# Shaping a nanobody against phosphoglycerate mutase

A protein surface made largely of loops poses a mixed chemical problem. This site on phosphoglycerate mutase from Pseudomonadota sets hydrophobic side chains among charged groups and exposed backbone. Covering nonpolar surface is generally favorable, but every polar group that loses its water needs a partner in return.

The binding effects described here come from structure-based predictions rather than from measurements.

Target sequence: MRPDAAPPPSVPAPAQGGTLLLIRHAPLDDQGRLTGRRDLTVSIDPAAIQALAALIGPVDHIAVSPAIRCRQTAAALWPVRDAVQDEALWEQDFGAWEGVSYAHLPDLGPMAPDDLARTAPPGGESFAQVCARIVPALERLASRGGRVAVVAHAGTVRAGLSRALGSVGAALAFRVAPLSLTELEPSPLGWAIGCVNLRAQGGGQPEGSQPGRG

Starting nanobody sequence: EVQLVESGGGLVQAGGSLRLFCAASGFTISNYVMAWLRQAPGKRREWVAYIDPMGSTDYADSVRDRFTISRDNAKNTVSLQMNSLKPEDTAIYFCAAVYPYYDLDYDNVNSYQHWGQGTQVTVSS

This is the structural model for those sequences.
């Protein structure tokens, strides 16, 4: 073939994994009690949502945890788009600890991170079980290609990080703020981490005001 | 027995600096989120700063760029450097600790399990 010959007719490249844009839902008032799968609503701050939407940019697909707090957040971010609910994206089931004041929960330290990840609340899931449930769902969502937004929970984001790091216990160390963005890029060579817990600038409050937190 | 003991409080003039210390005993802080919170006269307790086990920090807007939280895992201590102090910083300052869970908001006073007795900081005009 001559060096200047036209390339052969294109065949679509095999689909590569998409970019996962993992978003933790908006803040809620948990009143100092562990939320877990309790289905609490959020208060939406329009300025915070606008700033986050600008940070996220265009998305090709939107998936959401069935939790009302995640659905409200997704609806606020994309008012005219449909989000696909995915049951696998639910928060960790904290079993008997749901609704218990944080001050009265057992102090799980000084447990090693991998041991903590395998510890399940009575009647609930361990974080390792959460990862086993969520990582395959994230792989499936990423296989759609393009930029895939996923509005879910802190546990969902940490599960994605566990896959990228190859360590379930290490993922527990990551903070995941409400309305934060964590970007992961799955590929056959592994999952790259683009950013973690990125929060939008702007959406400031008048002095003396505080945003809601959950 | 888990204990947190604050020290370094006192009277300081506006514009001055003060460094608070928190010594932990009965546990090692290396895997805990450590925080400073404060309660001004007649006000509710409010979060000031936290530092996580990886050394990442955050601050309340009212103190950002003036206060610095740090940890020394070898000495089992946490400190708060307070610069450019204002009369509005007058409060009892508490050291607090919690083992991190997935959904904890560390800027929420209700998230913390272990508390010190507090140390008074008074900033005169």
């Amino acid at each position: 073939m001559r060096p200047d010959a036209a390339p052969p007719p294109s065949v679509p490249a095999p689909a590569q994994g998409g970019t996962l844009l993992l978003i933790r839902h908006a803040p809620l008032d948990d009143q100092g009690r562990l939320t877990g799968r309790r289905d609490l609503t959020v208060s939406i701050d329009p300025a915070a949502i606008q700033a986050l939407a600008a940070l996220i940019g265009p998305v090709d697909h939107i998936a959401v945890s069935p939790a009302i707090r995640c659905r409200q957040t997704a609806a606020a971010l994309w008012p005219v788009r449909d989000a696909v609910q995915d049951e696998a994206l639910w928060e960790q089931d904290f079993g008997a600890w749901e609704g218990v004041s944080y001050a009265h929960l057992p102090d799980l330290g000084p447990m090693a991170p991998d041991d903590l990840a395998r510890t399940a609340p009575p009647g609930g899931e361990s974080f390792a079980q959460v990862c086993a449930r969520i990582v395959p769902a994230l792989e499936r969502l990423a296989s759609r290609g393009g930029r895939v937004a996923v509005v879910a929970h802190a546990g969902t984001v940490r599960a994605g990080l566990s896959r990228a790091l190859g360590s379930v216990g290490a993922a527990l160390a990551f903070r995941v703020a409400p309305l934060s963005l964590t970007e992961l890029e799955p590929s056959p060579l592994g999952w790259a981490i683009g950013c973690v817990n990125l929060r939008a600038q702007g959406g400031g409050q008048p002095e003396g005001s505080q945003p809601g937190r959950g | 027995e888990v204990q947190l003991v604050e020290s370094g409080g006192g009277l300081v003039q506006a514009g001055g600096s003060l460094r608070l210390f928190c010594a932990a005993s009965g546990f090692t802080i290396s895997n805990y989120v450590m925080a400073w919170l404060r309660q001004a006269p007649g006000k509710r307790r409010e979060w000031v700063a936290y530092i996580d086990p990886m050394g990442s920090t955050d601050y309340a807007d009212s103190v950002r760029d003036r206060f610095t939280i740090s940890r020394d895992n070898a000495k089992n201590t946490v400190s708060l450097q307070m610069n450019s102090l204002k009369p509005e910083d007058t409060a009892i300052y508490f050291c607090a600790a919690v083992y991190p869970y997935y959904d904890l908001d560390y800027d929420n006073v209700n998230s913390y399990q272990h508390w010190g007795q507090g140390t008074q900081v008074t900033v005169s005009s």

Residues are numbered sequentially along each chain, not by an antibody scheme. Each mutant is compared with the parent sequence, meaning the best design so far.

## Glutamine in place of Tyr99

The first mutation lies in CDR3, the nanobody's third binding loop. The starting design has no reliable modelled pose, so Tyr99 cannot be assigned any contacts.

Glutamine is predicted to strengthen binding and enters the parent sequence. It forms a hydrogen bond to the backbone of target Gly109, which suggests that a smaller polar side chain can anchor CDR3 where tyrosine fits poorly.

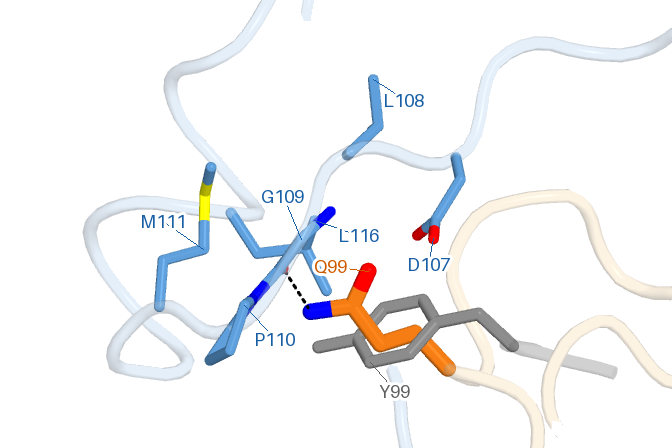
Glutamine (orange) in place of Tyr99 (gray), with target residues in blue, including Leu108, Gly109 and Met111. Each close-up shows one of several predicted models, with close polar atoms joined by dashes; a bond that most other predictions lack is treated as absent in the text.

## Glycine in place of Tyr101 and valine in place of Tyr106

Both mutations remove CDR3 rings. Tyr101 rests against target Trp97, Leu108 and Leu116 and hydrogen-bonds to the backbone of target Thr119, while Tyr106 lies against target Arg175.

Together they are predicted to weaken binding, and the parent sequence stands. The mutant has no dependable pose. Lost aromatic packing is a likely cause, though the two effects cannot be separated.

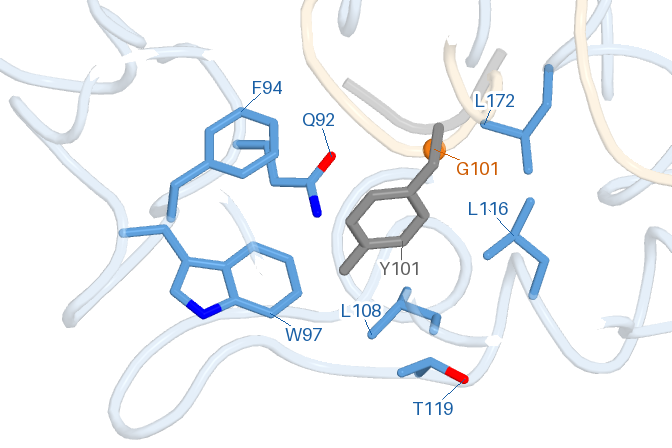
Glycine in place of Tyr101, with target Trp97, Leu108, Leu116 and Thr119.

## Glycine in place of Met54 and tyrosine in place of Gln99

Met54, in CDR2, contacts target Ala173, and Gln99 bonds to the backbone of target Gly109. This mutant strips away the first side chain and returns the second to tyrosine.

The pair is predicted to weaken binding and is set aside. As with the starting design, which also has Tyr99, no reliable pose emerges. That points toward position 99, although glycine may contribute.

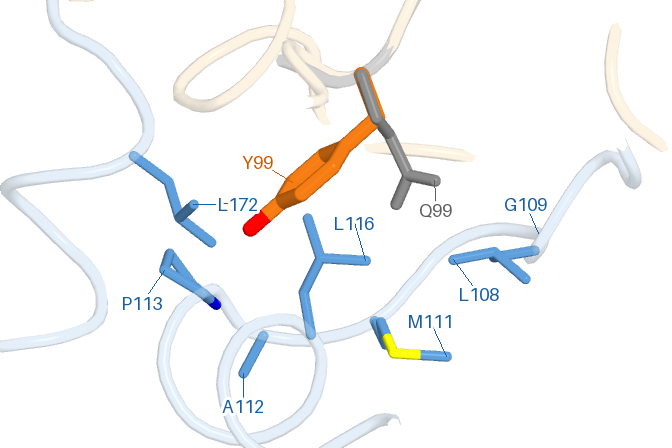
Tyrosine in place of Gln99, with the mutant overlaid on the parent's pose beside target Leu108, Gly109 and Met111.

## Methionine in place of His114

His114, at the end of CDR3, hydrogen-bonds to target Asp107.

With methionine, predicted binding is about the same, so histidine stays. Met114 only grazes the aspartate, while binder Tyr101 gains a hydrogen bond to target Gln92 that may offset the loss.

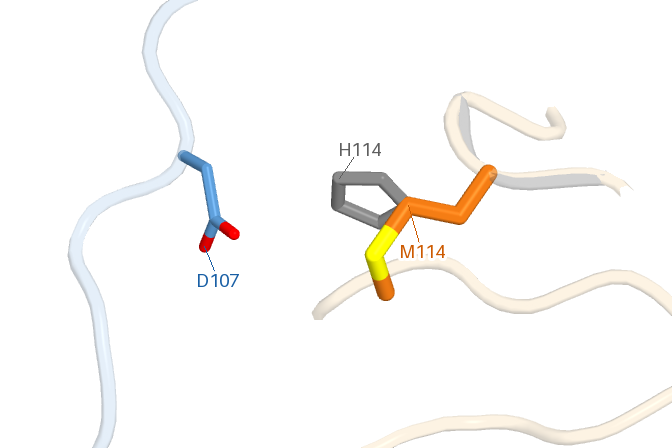
Methionine in place of His114 near target Asp107, with the parent overlaid on the mutant's pose.

## Arginine in place of Asp103

This mutation reverses a CDR3 charge. Asp103 touches target Ala154 and forms a salt bridge with target Arg158, but also sits near the negative charge of target Glu91.

The reversal is predicted to strengthen binding and is carried forward. Arg103 makes a salt bridge with target Asp30 and both packs against and hydrogen-bonds to target Tyr102, while binder Met54 leaves target Ala173. The benefit could come from the new contacts or simply from removing an acid near Glu91.

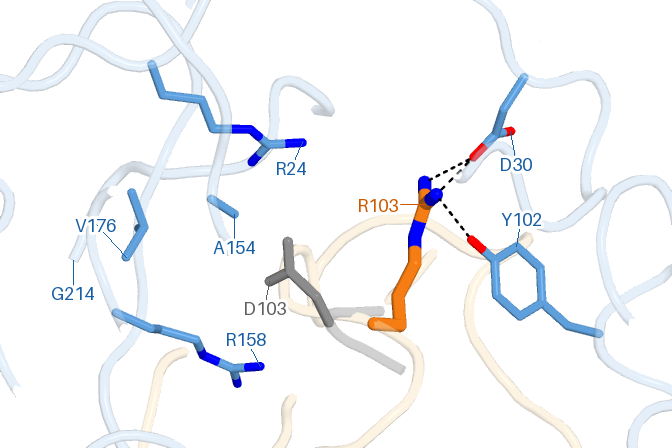
Arginine in place of Asp103, with target Asp30, Tyr102, Ala154 and Arg158.

## Histidine in place of Gln99

In the current parent sequence, Gln99 lies against target Leu108 and hydrogen-bonds to the target backbone at Leu108 and Gly109.

Histidine is predicted to strengthen binding, and it is kept. It preserves the Gly109 bond and packs against target Leu108 and Met111, so a compact polar ring plausibly serves both purposes. The pose also shifts: binder Ser56 and the Thr57 backbone gain hydrogen bonds to target Arg175, while binder Asn31 and Gln113 lose bonds to the target backbone.

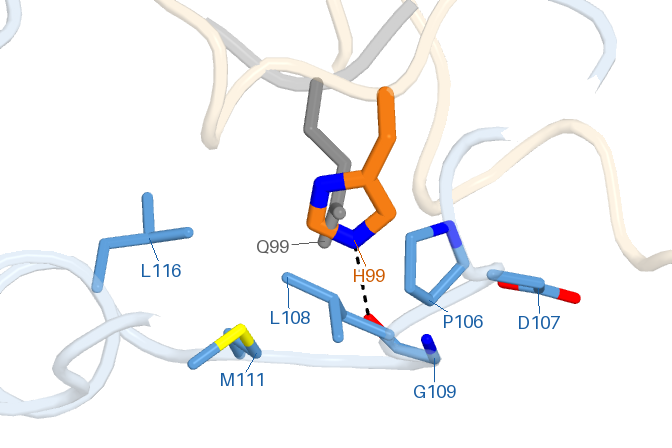
Histidine in place of Gln99, with target Leu108, Gly109 and Met111.

## Proline in place of Asp107

The binder's Asp107, in CDR3, only brushes the target's tail at Pro211, Gly212 and Arg213.

Proline here is predicted to weaken binding, so aspartate remains. The new residue has no lasting target contact, and the bond from binder Thr57 to target Arg175 disappears. Local contacts explain little, but proline may restrict the loop's shape unfavorably.

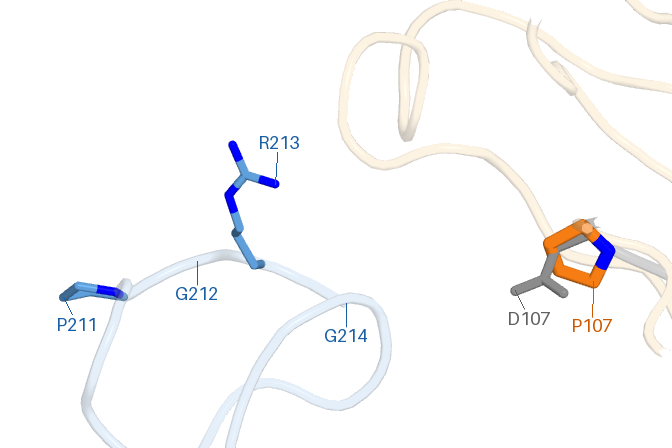
Proline in place of binder Asp107, with target Pro211, Gly212 and Arg213.

## Alanine in place of Arg103

In the parent's present pose, Arg103 hydrogen-bonds to target Gln92 and lies against target Leu172 and the like-charged Arg158.

Trimming it to alanine leaves predicted binding essentially unchanged, and the parent sequence keeps arginine. Ala103 touches target Tyr102, and other contacts rearrange, with binder Asp58 losing a salt bridge to target Arg175. Since alanine does about as well, the earlier gain probably owes more to removing aspartate than to adding arginine.

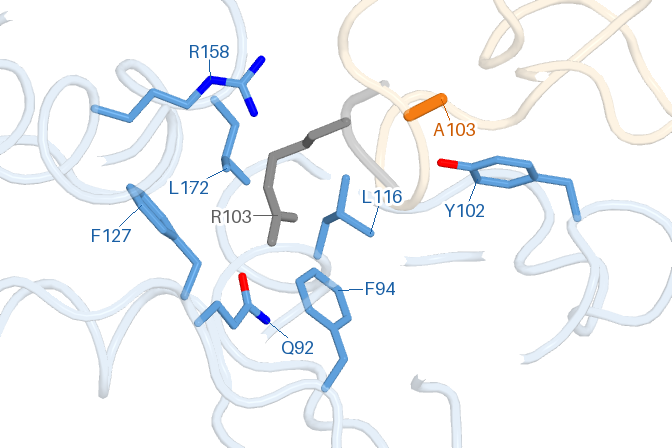
Alanine in place of Arg103, with target Gln92, Tyr102, Arg158 and Leu172.

## Leucine in place of Pro100

Pro100, in CDR3, makes no persistent contact with the target.

This mutation is predicted to strengthen binding and joins the parent sequence. Leu100 itself only skims target Leu116, but binder Asn31 gains packing and a backbone hydrogen bond at target Met111, and binder His99 settles against target Gly109. Releasing proline's backbone constraint may let nearby residues fit better.

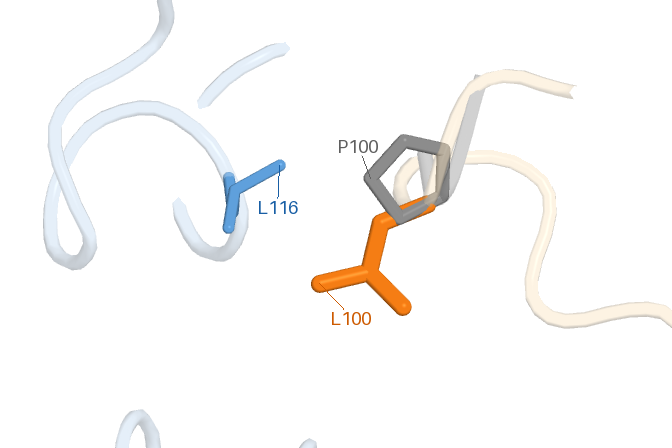
Leucine in place of Pro100, with target Leu116.

## Leucine in place of Asp58

Asp58, in CDR2, now has only marginal contact with target Arg175.

Leucine makes no appreciable difference to predicted binding and is not adopted. It lightly touches target Arg175, Gln205 and Gln210. Tolerance of both an acid and a hydrocarbon suggests a peripheral position.

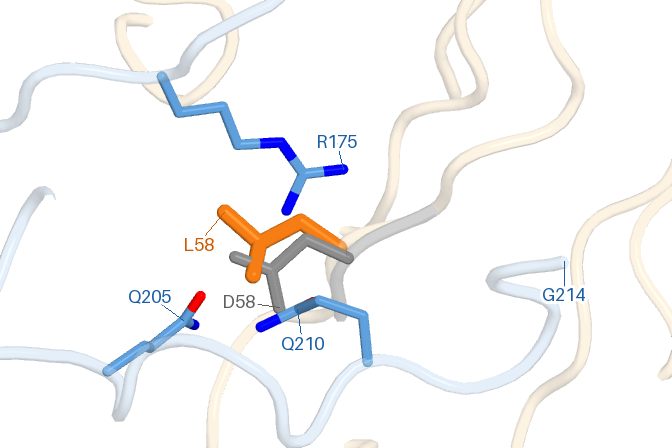
Leucine in place of Asp58, with target Arg175, Gln205 and Gln210.

## Phenylalanine in place of His99

His99 nestles against target Leu108, Gly109 and Met111 and bonds to the Gly109 backbone. Phenylalanine offers a more hydrophobic ring.

The exchange is predicted to weaken binding greatly, so histidine stays. Phe99 packs against target Leu108, Gly109 and Leu116 but cannot form the hydrogen bond. The pose shifts, and binder Tyr101 loses packing with target Met111 and Thr119. A ring alone appears insufficient here.

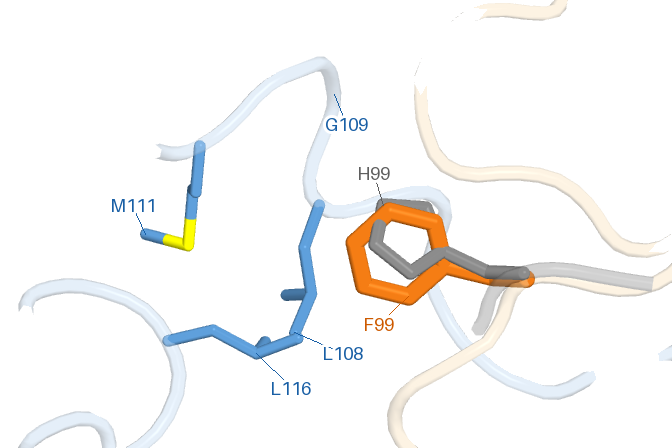
Phenylalanine in place of His99, with target Leu108, Gly109, Met111 and Leu116.

## Serine in place of Asn31 and alanine in place of Arg103

Asn31, in CDR1, contacts target Pro110 and Met111 and bonds to the Met111 backbone. Arg103 still bonds to target Gln92 and lies against target Arg158 and Leu172.

The double mutation is predicted to strengthen binding, and both changes are retained. Ser31 keeps the Pro110 contact and the backbone bond, while Ala103 scarcely reaches Arg158. In a shifted pose, some packing is lost, but binder Leu100 meets target Leu116 more fully and binder Tyr102 gains contact with target Tyr102 and Pro106.

Smaller side chains may allow a better fit. Alanine alone is neutral in an earlier parent sequence, but serine is never tested alone, so neither can take the credit.

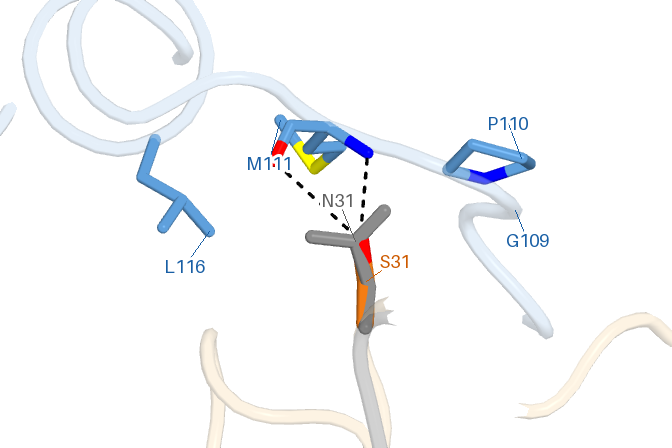
Serine in place of Asn31, with target Pro110 and Met111.

## Glutamate in place of Leu104

Leu104, in CDR3, rests against target Arg24 and Ala154.

Predicted binding holds about level with glutamate, and leucine is kept. Glu104 retains the Ala154 contact and adds a salt bridge to target Arg158. The cost of taking water from a charged group may cancel that attraction.

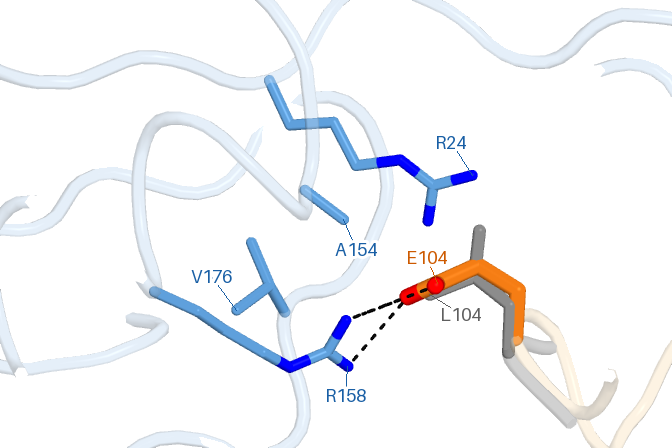
Glutamate in place of Leu104, with target Arg24, Ala154 and Arg158.

## Methionine in place of Leu100

Leu100 packs against target Leu116, and methionine is similar in size but unbranched.

The swap is predicted to leave binding much as it is, so leucine remains. Met100 makes glancing contact with target Leu116, Leu172 and Ala173. This fits the idea that freedom from proline matters more than exact packing.

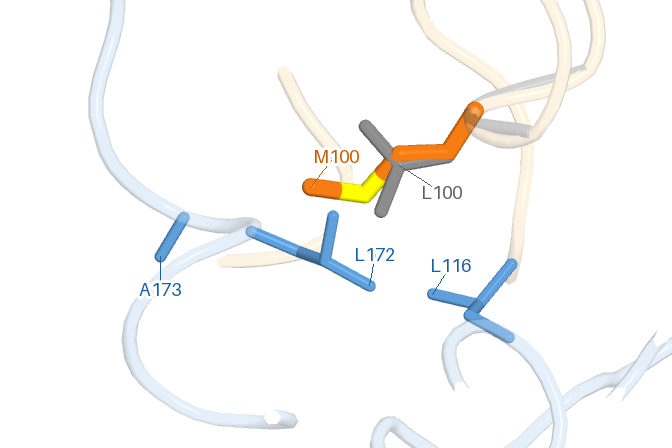
Methionine in place of Leu100, with target Leu116, Leu172 and Ala173.

## Lysine in place of His99

His99 contacts target Leu108 and Met111 and bonds to the backbone of target Gly109. Lysine brings a flexible, positively charged side chain.

It is predicted to weaken binding sharply and is not kept. Lys99 forms a salt bridge with target Asp107 instead of holding the backbone. The pose shifts, binder Ser31 loses its contacts with target Pro110 and Met111, and binder Leu100 leaves target Leu116. The new charge pair seemingly cannot repay those losses.

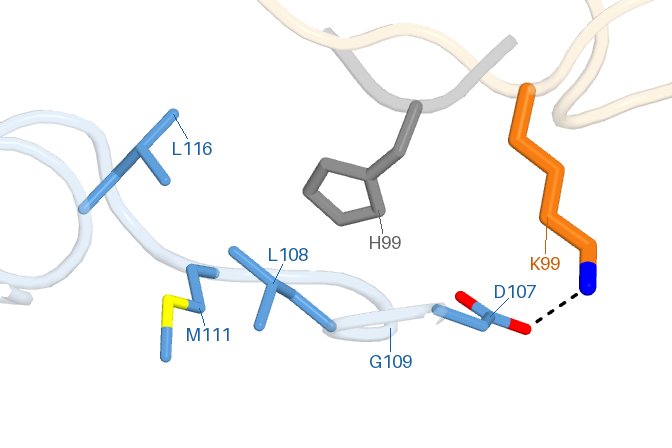
Lysine in place of His99, with target Asp107, Leu108, Gly109 and Met111.

## The resulting design

The best design carries serine in place of Asn31, histidine in place of Tyr99, leucine in place of Pro100 and alanine in place of Asp103. Together these are predicted to strengthen binding greatly over the start, and the interface is modelled with confidence.

Final sequence: EVQLVESGGGLVQAGGSLRLFCAASGFTISSYVMAWLRQAPGKRREWVAYIDPMGSTDYADSVRDRFTISRDNAKNTVSLQMNSLKPEDTAIYFCAAVHLYYALDYDNVNSYQHWGQGTQVTVSS

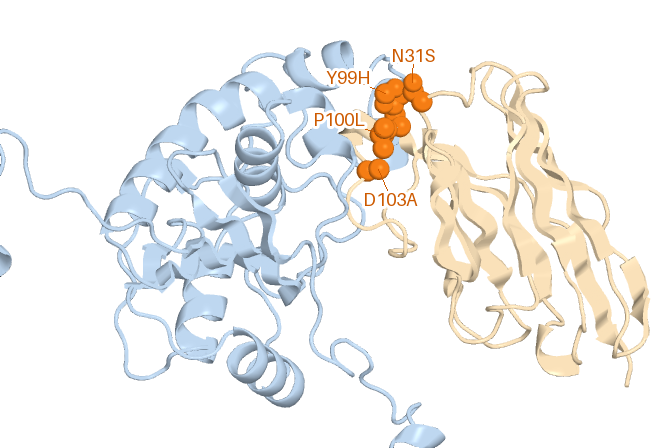
The final complex, with the target pale blue, the binder pale orange and side chains that differ from the start as orange spheres.

## What this target wants from a binder

The predictions favor a binder that grips the target loop from Leu105 to Met111, largely through its backbone. Binder position 99 appears especially selective: histidine combines packing with a hydrogen bond to target Gly109, glutamine serves less well, and tyrosine, phenylalanine and lysine are disfavored. Binder Ser31, Tyr102 and Gln113 supply further bonds to that backbone.

Aromatic side chains at binder positions 101 and 102 cover the hydrophobic patch around target Trp97 and Leu108. On the flanks, binder Tyr50, Ser56 and Tyr106 engage target Arg175, and binder Asp105 pairs with target Arg24, though none of these residues is tested individually.

The predictions also favor leucine or methionine at binder position 100 and alanine or arginine over aspartate at 103, while positions 58, 104 and 114 tolerate the alternatives tried. They argue against proline at 100 or 107, against removing Tyr101 and Tyr106 together, and against trading the backbone hydrogen bond at position 99 for a salt bridge.